A tryptophan on an exposed loop was the most distinctive residue of our site, which ran on from that loop across helices rich in nonpolar side chains. The target was CorA, a magnesium and cobalt transport protein from Bacteroides, possibly just one domain of it.

Target sequence: MKIDVYEPLANFAGKEDSWVWIEDYSDKDEYAELDDILRFLNGEIQRRDLPETVRSMDAEELRKEYTRRFPVMMGKALQSIGKDIETGEIKMEIDFTSLQKLAD

Our starting binder, an 80-residue miniprotein: SKKKRKLEKVLKKLEKRKGDNPDAKEAARMLTEIFERGEPITAEEFRKATKLFNKVLNSGEDPKLAILIGMAIMLLVQIN

Backbone model:
């Protein structure tokens, strides 16, 4: 049974370009928990793989929890992206070699 | 062009779901115009679109509508 309301989000579950930007600009633990909820609702992981904070919720409760929390996380990410746009610094997916050279 | 096709789908869903919400209607109009222009979203446009996203989100009436707006903004940044 598919999750049709969030079909565009499910298409990004493979960590494509748009999810990298959300992940790069979001709290890592919050992103991971919401990603786990989405993957569970899509049948990609099992209930025991869910974070304990939401593991007892049924599918309806999990959809509501995701729907409530995900746009809040998006808002925080959008604020951070906006600051980088204004300064001319846009975080992008870049390879590790480029990041290593900058650290040196 | 995968991102452009995904953005087209998101904008169509936004157009269908916006209903009578004035902030969502303005977001749909603005984001579609930016997409059809084919030039990069400006910092001012990003700020305005994010403000509309927050207005829709803070209304609390339809979080899925806010998600569609946010997805369109993020896709526009990446393809422009």
């Amino acid at each position: 049974m598919k999750i049709d309301v969030y079909e565009p989000l499910a298409n990004f579950a493979g960590k494509e370009d748009s999810w990298v930007w959300i992940e790069d600009y979001s709290d890592k633990d919050e992103y991971a928990e919401l990603d786990d909820i989405l993957r569970f609702l899509n049948g990609e992981i099992q209930r025991r793989d869910l974070p304990e904070t939401v593991r007892s919720m049924d599918a309806e409760e999990l959809r509501k929890e995701y729907t409530r929390r995900f746009p809040v996380m998006m808002g925080k990410a959008l604020q951070s992206i906006g600051k980088d746009i204004e300064t001319g610094e846009i975080k992008m997916e870049i390879d590790f070699t480029s990041l290593q050279k900058l650290a040196d | 062009s995968k991102k452009k096709r995904k953005l087209e789908k998101v904008l169509k869903k936004l157009e269908k779901r916006k209903g009578d919400n004035p902030d969502a209607k303005e977001a749909a109009r603005m984001l579609t115009e930016i997409f059809e222009r084919g030039e990069p979203i400006t910092a001012e446009e990003f700020r305005k679109a994010t403000k509309l996203f927050n207005k829709v989100l803070n209304s609390g009436e339809d979080p899925k509508l806010a998600i569609l707006i946010g997805m369109a903004i993020m896709l526009l940044v990446q393809i422009n």

All structures and effects on binding here came from modeling, and none has been tested by experiment.

At the start, the binder's third and fourth helices made most of the contacts, reaching from that tryptophan, the target's Trp21, to its Pro71 and Leu78. Each new design was compared with the working design, the best one up to that point.

## Design 1: positions 46, 67, 71 and 78

We began with F46S, I67V, M71F and Q78E, a set computed to be strongly unfavorable. The binder's Phe46, on helix 3, had covered the target's Leu78, Ile81, Gly82 and Ile85. On helix 4, Ile67 had met the target's Phe70, Met71 its Phe12, and Gln78 its Trp21. Serine and valine offer less nonpolar surface, phenylalanine is rigid and glutamate adds charge. Any might have hurt, but the complex could not be modeled reliably enough to tell.

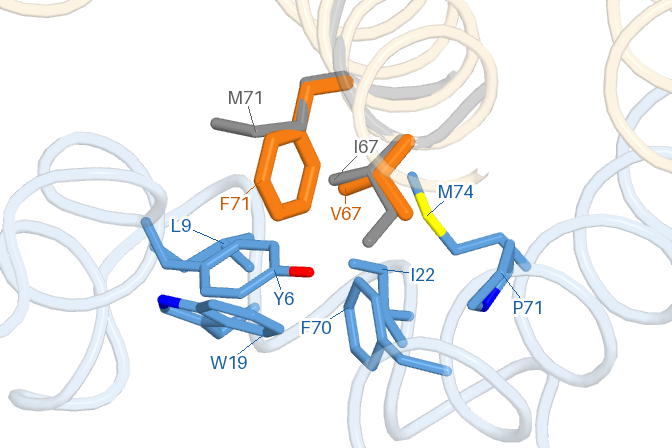
I67V and M71F laid onto the earlier pose near the target's Leu9, Phe70 and Met74, with old side chains gray, new ones orange and target residues blue. Only one of the repeated predictions is pictured each time, with dashes for its possible hydrogen bonds; the text counts only contacts that most of the models share.

## Design 2: position 70

G70Y alone was computed to be highly unfavorable. The binder's Gly70, on helix 4, had just grazed the target's Met74 and Leu78, and with tyrosine no dependable binding arrangement emerged. A large ring probably had no room where the two proteins came so close.

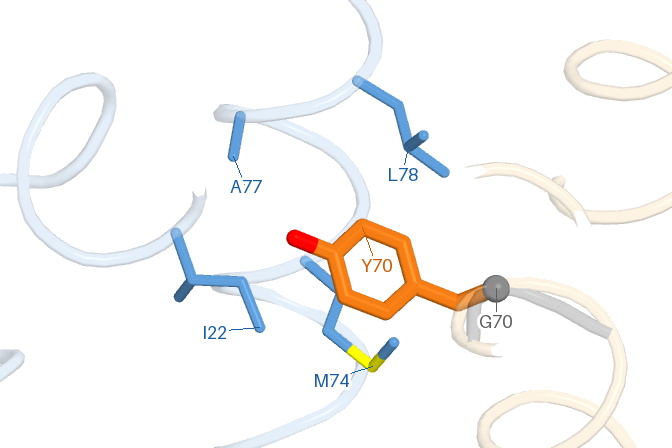
G70Y laid onto the earlier pose, beside the target's Ile22, Met74 and Leu78.

## Design 3: positions 46, 57, 74 and 77

Next came F46L, L57V, M74L and V77I, together computed to be very unfavorable. Besides Phe46, these changed the binder's Leu57, against the target's Pro71 and Val72; Met74, against its Ile22 and Leu78; and Val77, against its Trp21. The placement became uncertain although every replacement stayed nonpolar, which suggested that shape mattered as well as greasiness.

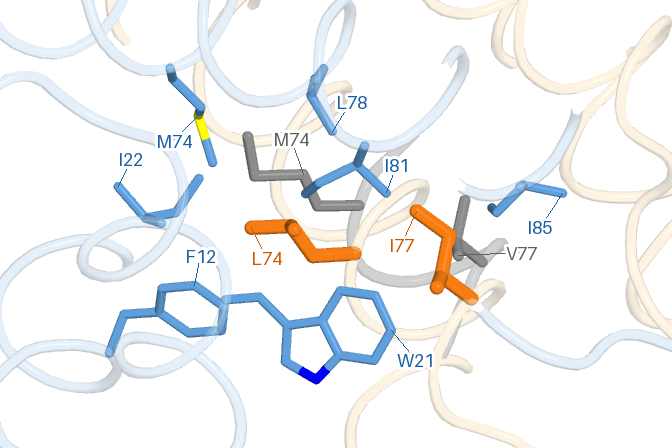
M74L and V77I with the target's Trp21, Ile22 and Leu78.

## Design 4: positions 3, 53 and 67

For K3N, F53V and I67M, the computed effect was severely unfavorable. Lys3, on the binder's first helix, had no lasting contact, whereas Phe53, on helix 3, had spread over the target's Pro71, Met74, Gly75 and Leu78. Valine could hardly span that surface, but Ile67 changed too, and without a trustworthy model the cause stayed open.

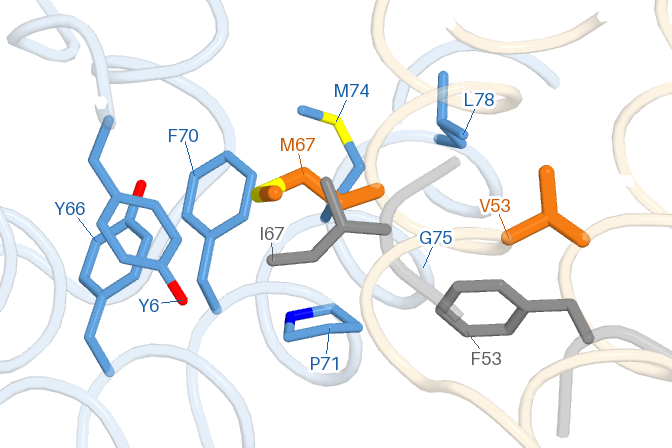
I67M and F53V near the target's Phe70, Pro71, Met74 and Gly75.

## Design 5: position 64

The single replacement K64E was computed to be favorable. Early in binder helix 4, lysine had rested against the target's Val5, and glutamate lay against its Tyr6 instead. That small move explained little, though a negative charge may have better suited the target's nearby Arg63. This became the working design.

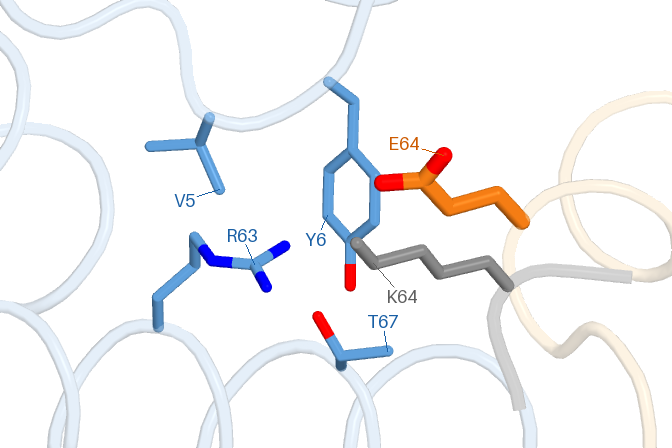
K64E among the target's Val5, Tyr6, Arg63 and Thr67.

## Design 6: positions 2, 6, 57 and 78

K2R, K6I, L57K and Q78N, made together, were computed to be favorable. The binder shifted on the target. On helix 1, Arg2 gave up lysine's salt bridge to the target's Glu16 for hydrogen bonds to the backbone of its Asn11 and Gly14, and Ile6 settled against its Asn11. Lys57 kept leucine's contact with the target's Pro71.

At the far end of helix 4, Gln78 had touched the target's Trp21 and hydrogen-bonded to the backbone of its Ser18. The shorter Asn78 lay against the target's Trp19 and Val20, bonding to the Val20 backbone. Loops often leave backbone groups free for such an amide. The binder's Lys9 and Lys13 also gained salt bridges, to the target's Glu7 and Asp4. No replacement could be credited alone, and all four were carried forward.

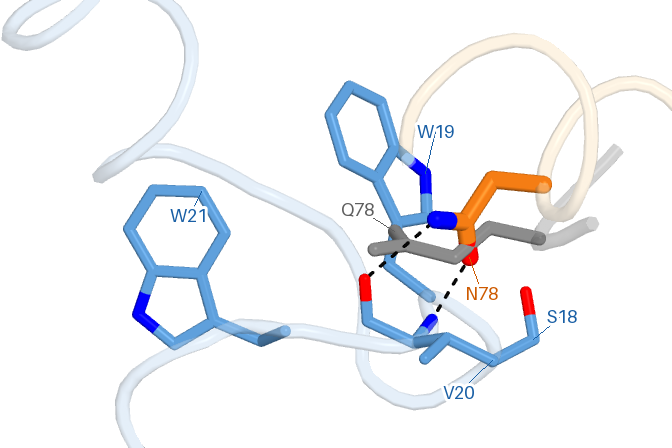
Q78N beside the target's Ser18, Trp19, Val20 and Trp21.

## Design 7: positions 13, 57, 63 and 64

We then tried K13N, K57G, P63L and E64R, which were computed to be deeply unfavorable. No credible complex resulted. Asparagine could not keep Lys13's salt bridge to the target's Asp4, and glycine removed the side chain touching its Pro71. Leucine added bulk beside the target's Thr67, while arginine undid the negative charge at binder position 64. Their separate costs were unknown.

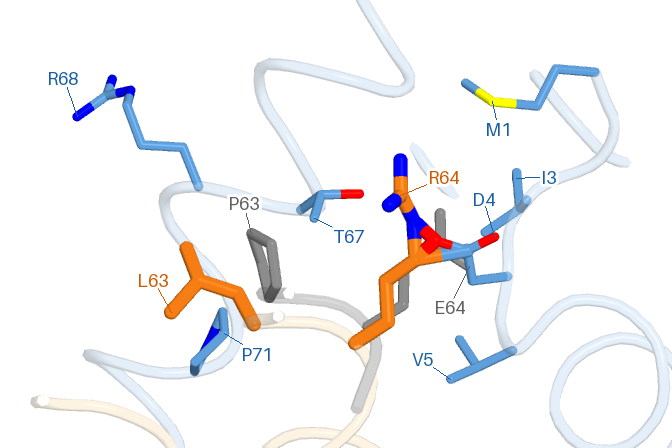
E64R and P63L near the target's Asp4, Val5 and Thr67.

## Design 8: position 2

R2M was computed to be about neutral. The binder lost arginine's hydrogen bonds to the target's Asn11 and Gly14, and methionine only brushed Gly14. Bonds made at a helix tip, where water competes, were probably worth little. Arginine stayed.

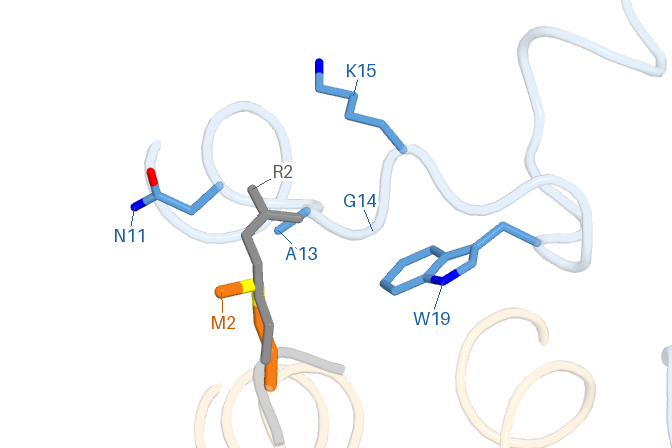
R2M beside the target's Asn11, Gly14 and Lys15.

## Design 9: positions 6, 64, 71 and 78

Taken together, I6K, E64K, M71H and N78Q were computed to be unfavorable. The binder's Met71 had nestled among the target's Pro8, Leu9 and Phe12. In a shifted pose, histidine hydrogen-bonded to the target's Tyr6 and Ser18 instead. The other three replacements restored starting residues: Lys6 lost the contact with the target's Asn11, Gln78 lost the bond to its Val20, and Lys64 formed a salt bridge with its Asp4. The new polar contacts apparently did not repay the losses.

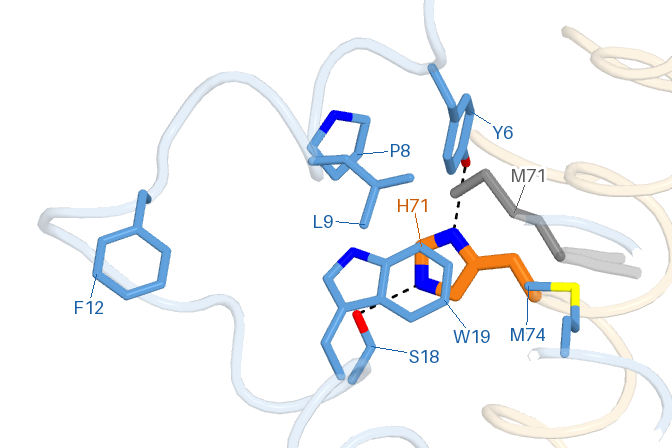
M71H among the target's Tyr6, Pro8, Leu9, Phe12 and Ser18.

## Design 10: position 3

With K3L, the computed outcome was essentially unchanged. The binder's lysine already leaned on the target's Trp19, and leucine reached its Phe12 as well. A nonpolar side chain suited those rings, but this was not enough to displace the working design.

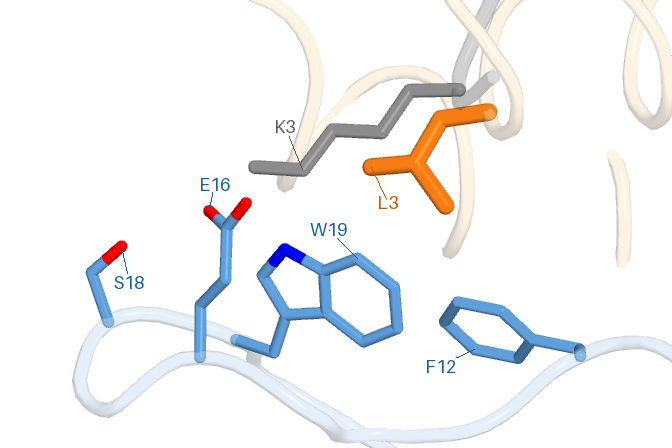
K3L with the target's Phe12 and Trp19.

## Design 11: position 77

V77I, too, was computed to be roughly neutral. One carbon larger, this helix 4 side chain moved from the target's Val20 to its Trp21, while the binder's Lys3 left the target's Trp19. Contacts seemed merely to have been traded, and valine remained.

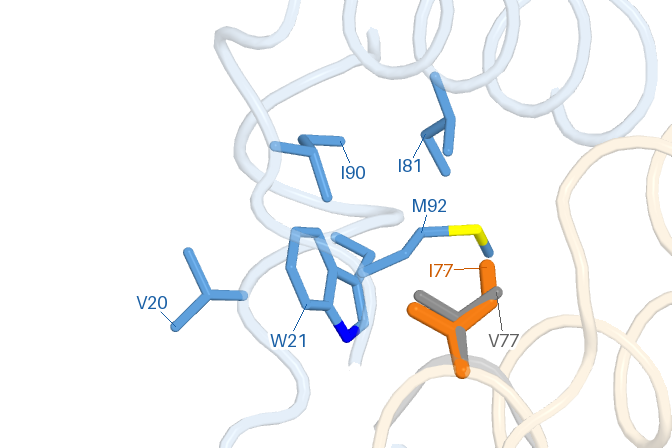
V77I near the target's Val20, Trp21 and Ile81.

## Design 12: positions 31, 63 and 74

The trio L31M, P63G and M74I was computed to make little difference. Binder position 31, on helix 2, stayed clear of the target. Gly63, at the start of helix 4, only skimmed the target's Thr67, where proline had rested. Ile74 kept methionine's contacts with the target's Ile22 and Leu78 but exchanged its Ile81 for Trp21, a seemingly even swap. The working design stood.

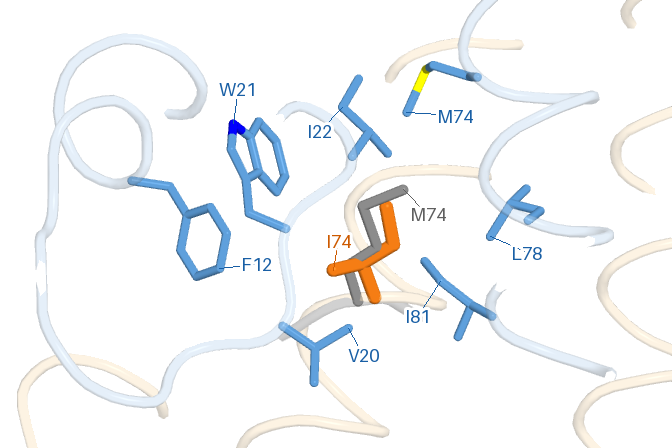
M74I among the target's Trp21, Ile22, Leu78 and Ile81.

## Design 13: position 63

On its own, P63E was computed to be unfavorable. The binder's glutamate kept the contact with the target's Thr67 and added its Pro71, so the contacts gave no clear explanation. A larger, charged side chain may have been awkward to bury there.

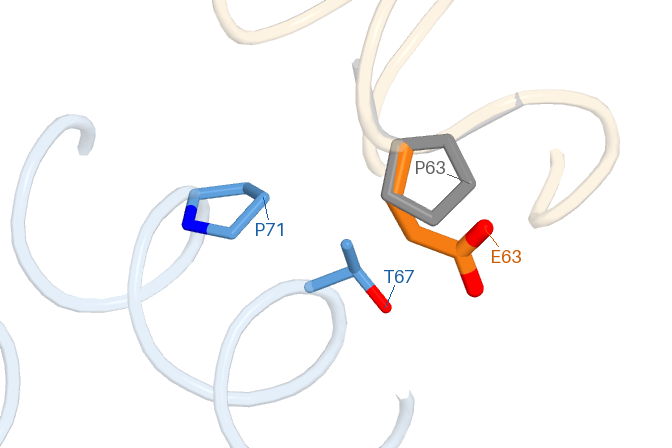
P63E against the target's Thr67 and Pro71.

## Design 14: positions 46, 53, 57 and 70

F46I, F53S, K57M and G70E formed a combination computed to be sharply unfavorable. The pose moved. Of the target patch that Phe46 had covered, Ile46 retained only Leu78, and Ser53 lost steady contact altogether. Met57 reached the target's Pro71 and Val72. Glu70 hydrogen-bonded to the backbone of the target's Gly75 but pushed a charge against its Met74 and Leu78. Losing both rings and burying an acid were plausible causes, though inseparable here.

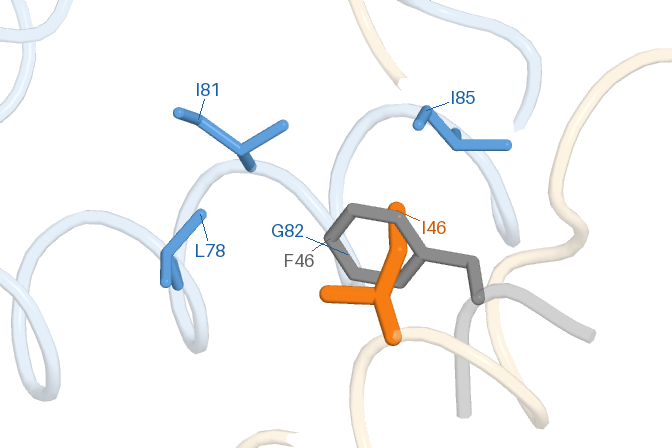
F46I facing the target's Leu78, Ile81, Gly82 and Ile85.

## Design 15: positions 3, 63 and 74

Combining K3L, P63G and M74I gave a design computed to be favorable. The binder's Leu3 touched the target's Phe12 and Trp19, and Gly63 again made only light contact. Ile74 now met the target's Phe12, Trp21, Leu78 and Ile81, letting go of Ile22, and the binder's Ile6 joined in around that same Phe12.

These replacements had been neutral in designs 10 and 12, the latter with L31M. Together they may have completed a nonpolar cluster around the target's ring. All three entered the working design.

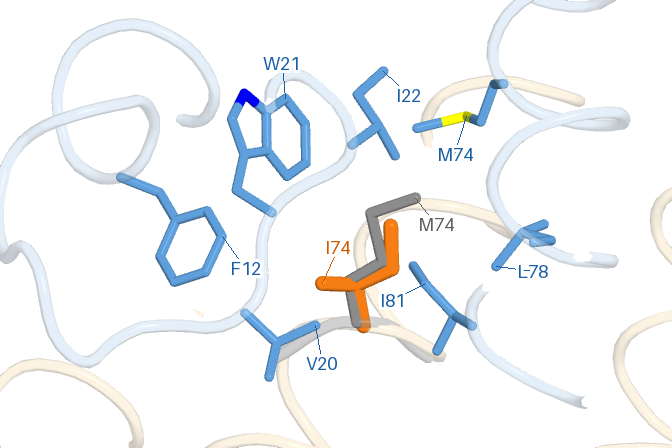
M74I with the target's Phe12, Trp21, Leu78 and Ile81.

## Design 16: position 2

Repeated in this new setting, R2M was computed to be close to neutral. The binder's arginine had only fleeting contact with the target's Asn11, Lys15 and Trp19, and methionine just brushed Trp19. With little to lose or gain, the working design was unchanged.

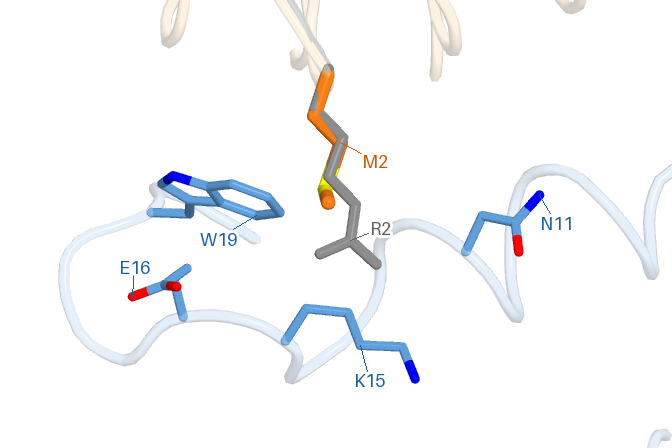
R2M near the target's Asn11, Lys15 and Trp19.

## Design 17: positions 40, 46, 53 and 63

The effect of P40E, F46M, F53Q and G63L was computed to be heavily unfavorable, and the binder could not be placed with confidence. Its loop residue Pro40 had only grazed the target's Glu93, so glutamate risked repulsion. Both helix 3 rings gave way to flexible chains, and leucine may have crowded the target's Thr67. Again, no single cause was isolated.

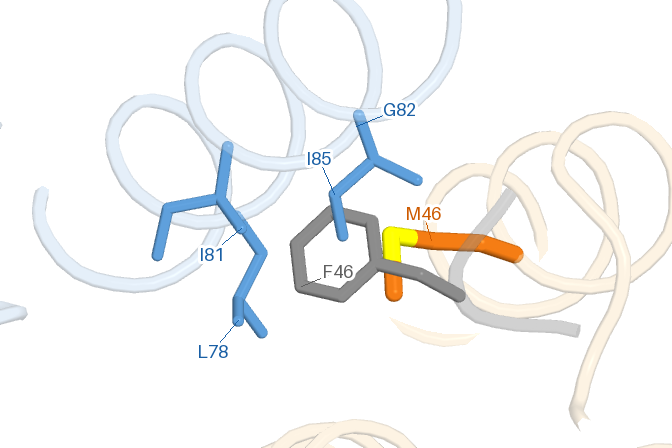
F46M with the target's Leu78, Ile81, Gly82 and Ile85.

## What this target wanted

Design 15 was the best overall, computed to be far more favorable than the start, with a confidently modeled interface. It carried K2R, K3L, K6I, L57K, P63G, K64E, M74I and Q78N.

Its sequence: SRLKRILEKVLKKLEKRKGDNPDAKEAARMLTEIFERGEPITAEEFRKATKLFNKVKNSGEDGELAILIGMAIILLVNIN

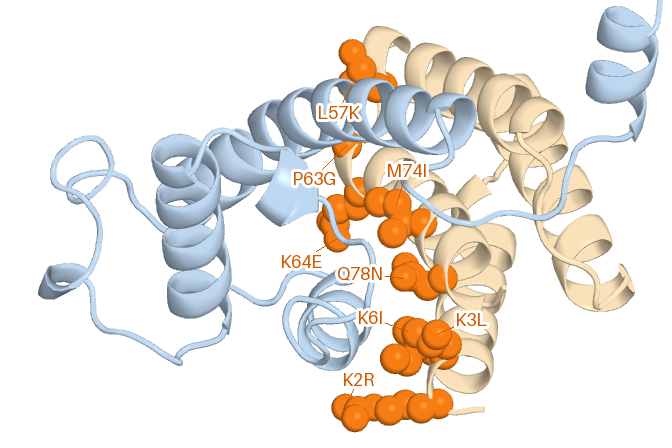
The whole final complex, with the target pale blue, the binder pale orange and side chains differing from the start as orange spheres.

The predictions favored keeping the binder's Phe46 and Phe53 over the target helix running from Pro71 to Ile85, where Gly75 and Gly82 left room for flat rings. Every design that replaced either fared far worse, although always with other changes. They also favored nonpolar side chains at binder positions 3, 6 and 74 around the target's Phe12, with Ile67 and Met71 retained beside its Phe70 and Leu9.

Among polar residues, the clearest predicted preference was for glutamate over lysine at binder position 64, which in the final model formed a salt bridge with the target's Arg63. The best design also used Asn78 to bond to the target's Val20 backbone, and Lys13 to pair with its Asp4. Binder positions 2 and 77 tolerated the alternatives tried singly.

The predictions argued against bulk at binder position 70, against glutamate at 63, where proline or glycine served, and against trading broad nonpolar contact for a few new hydrogen bonds.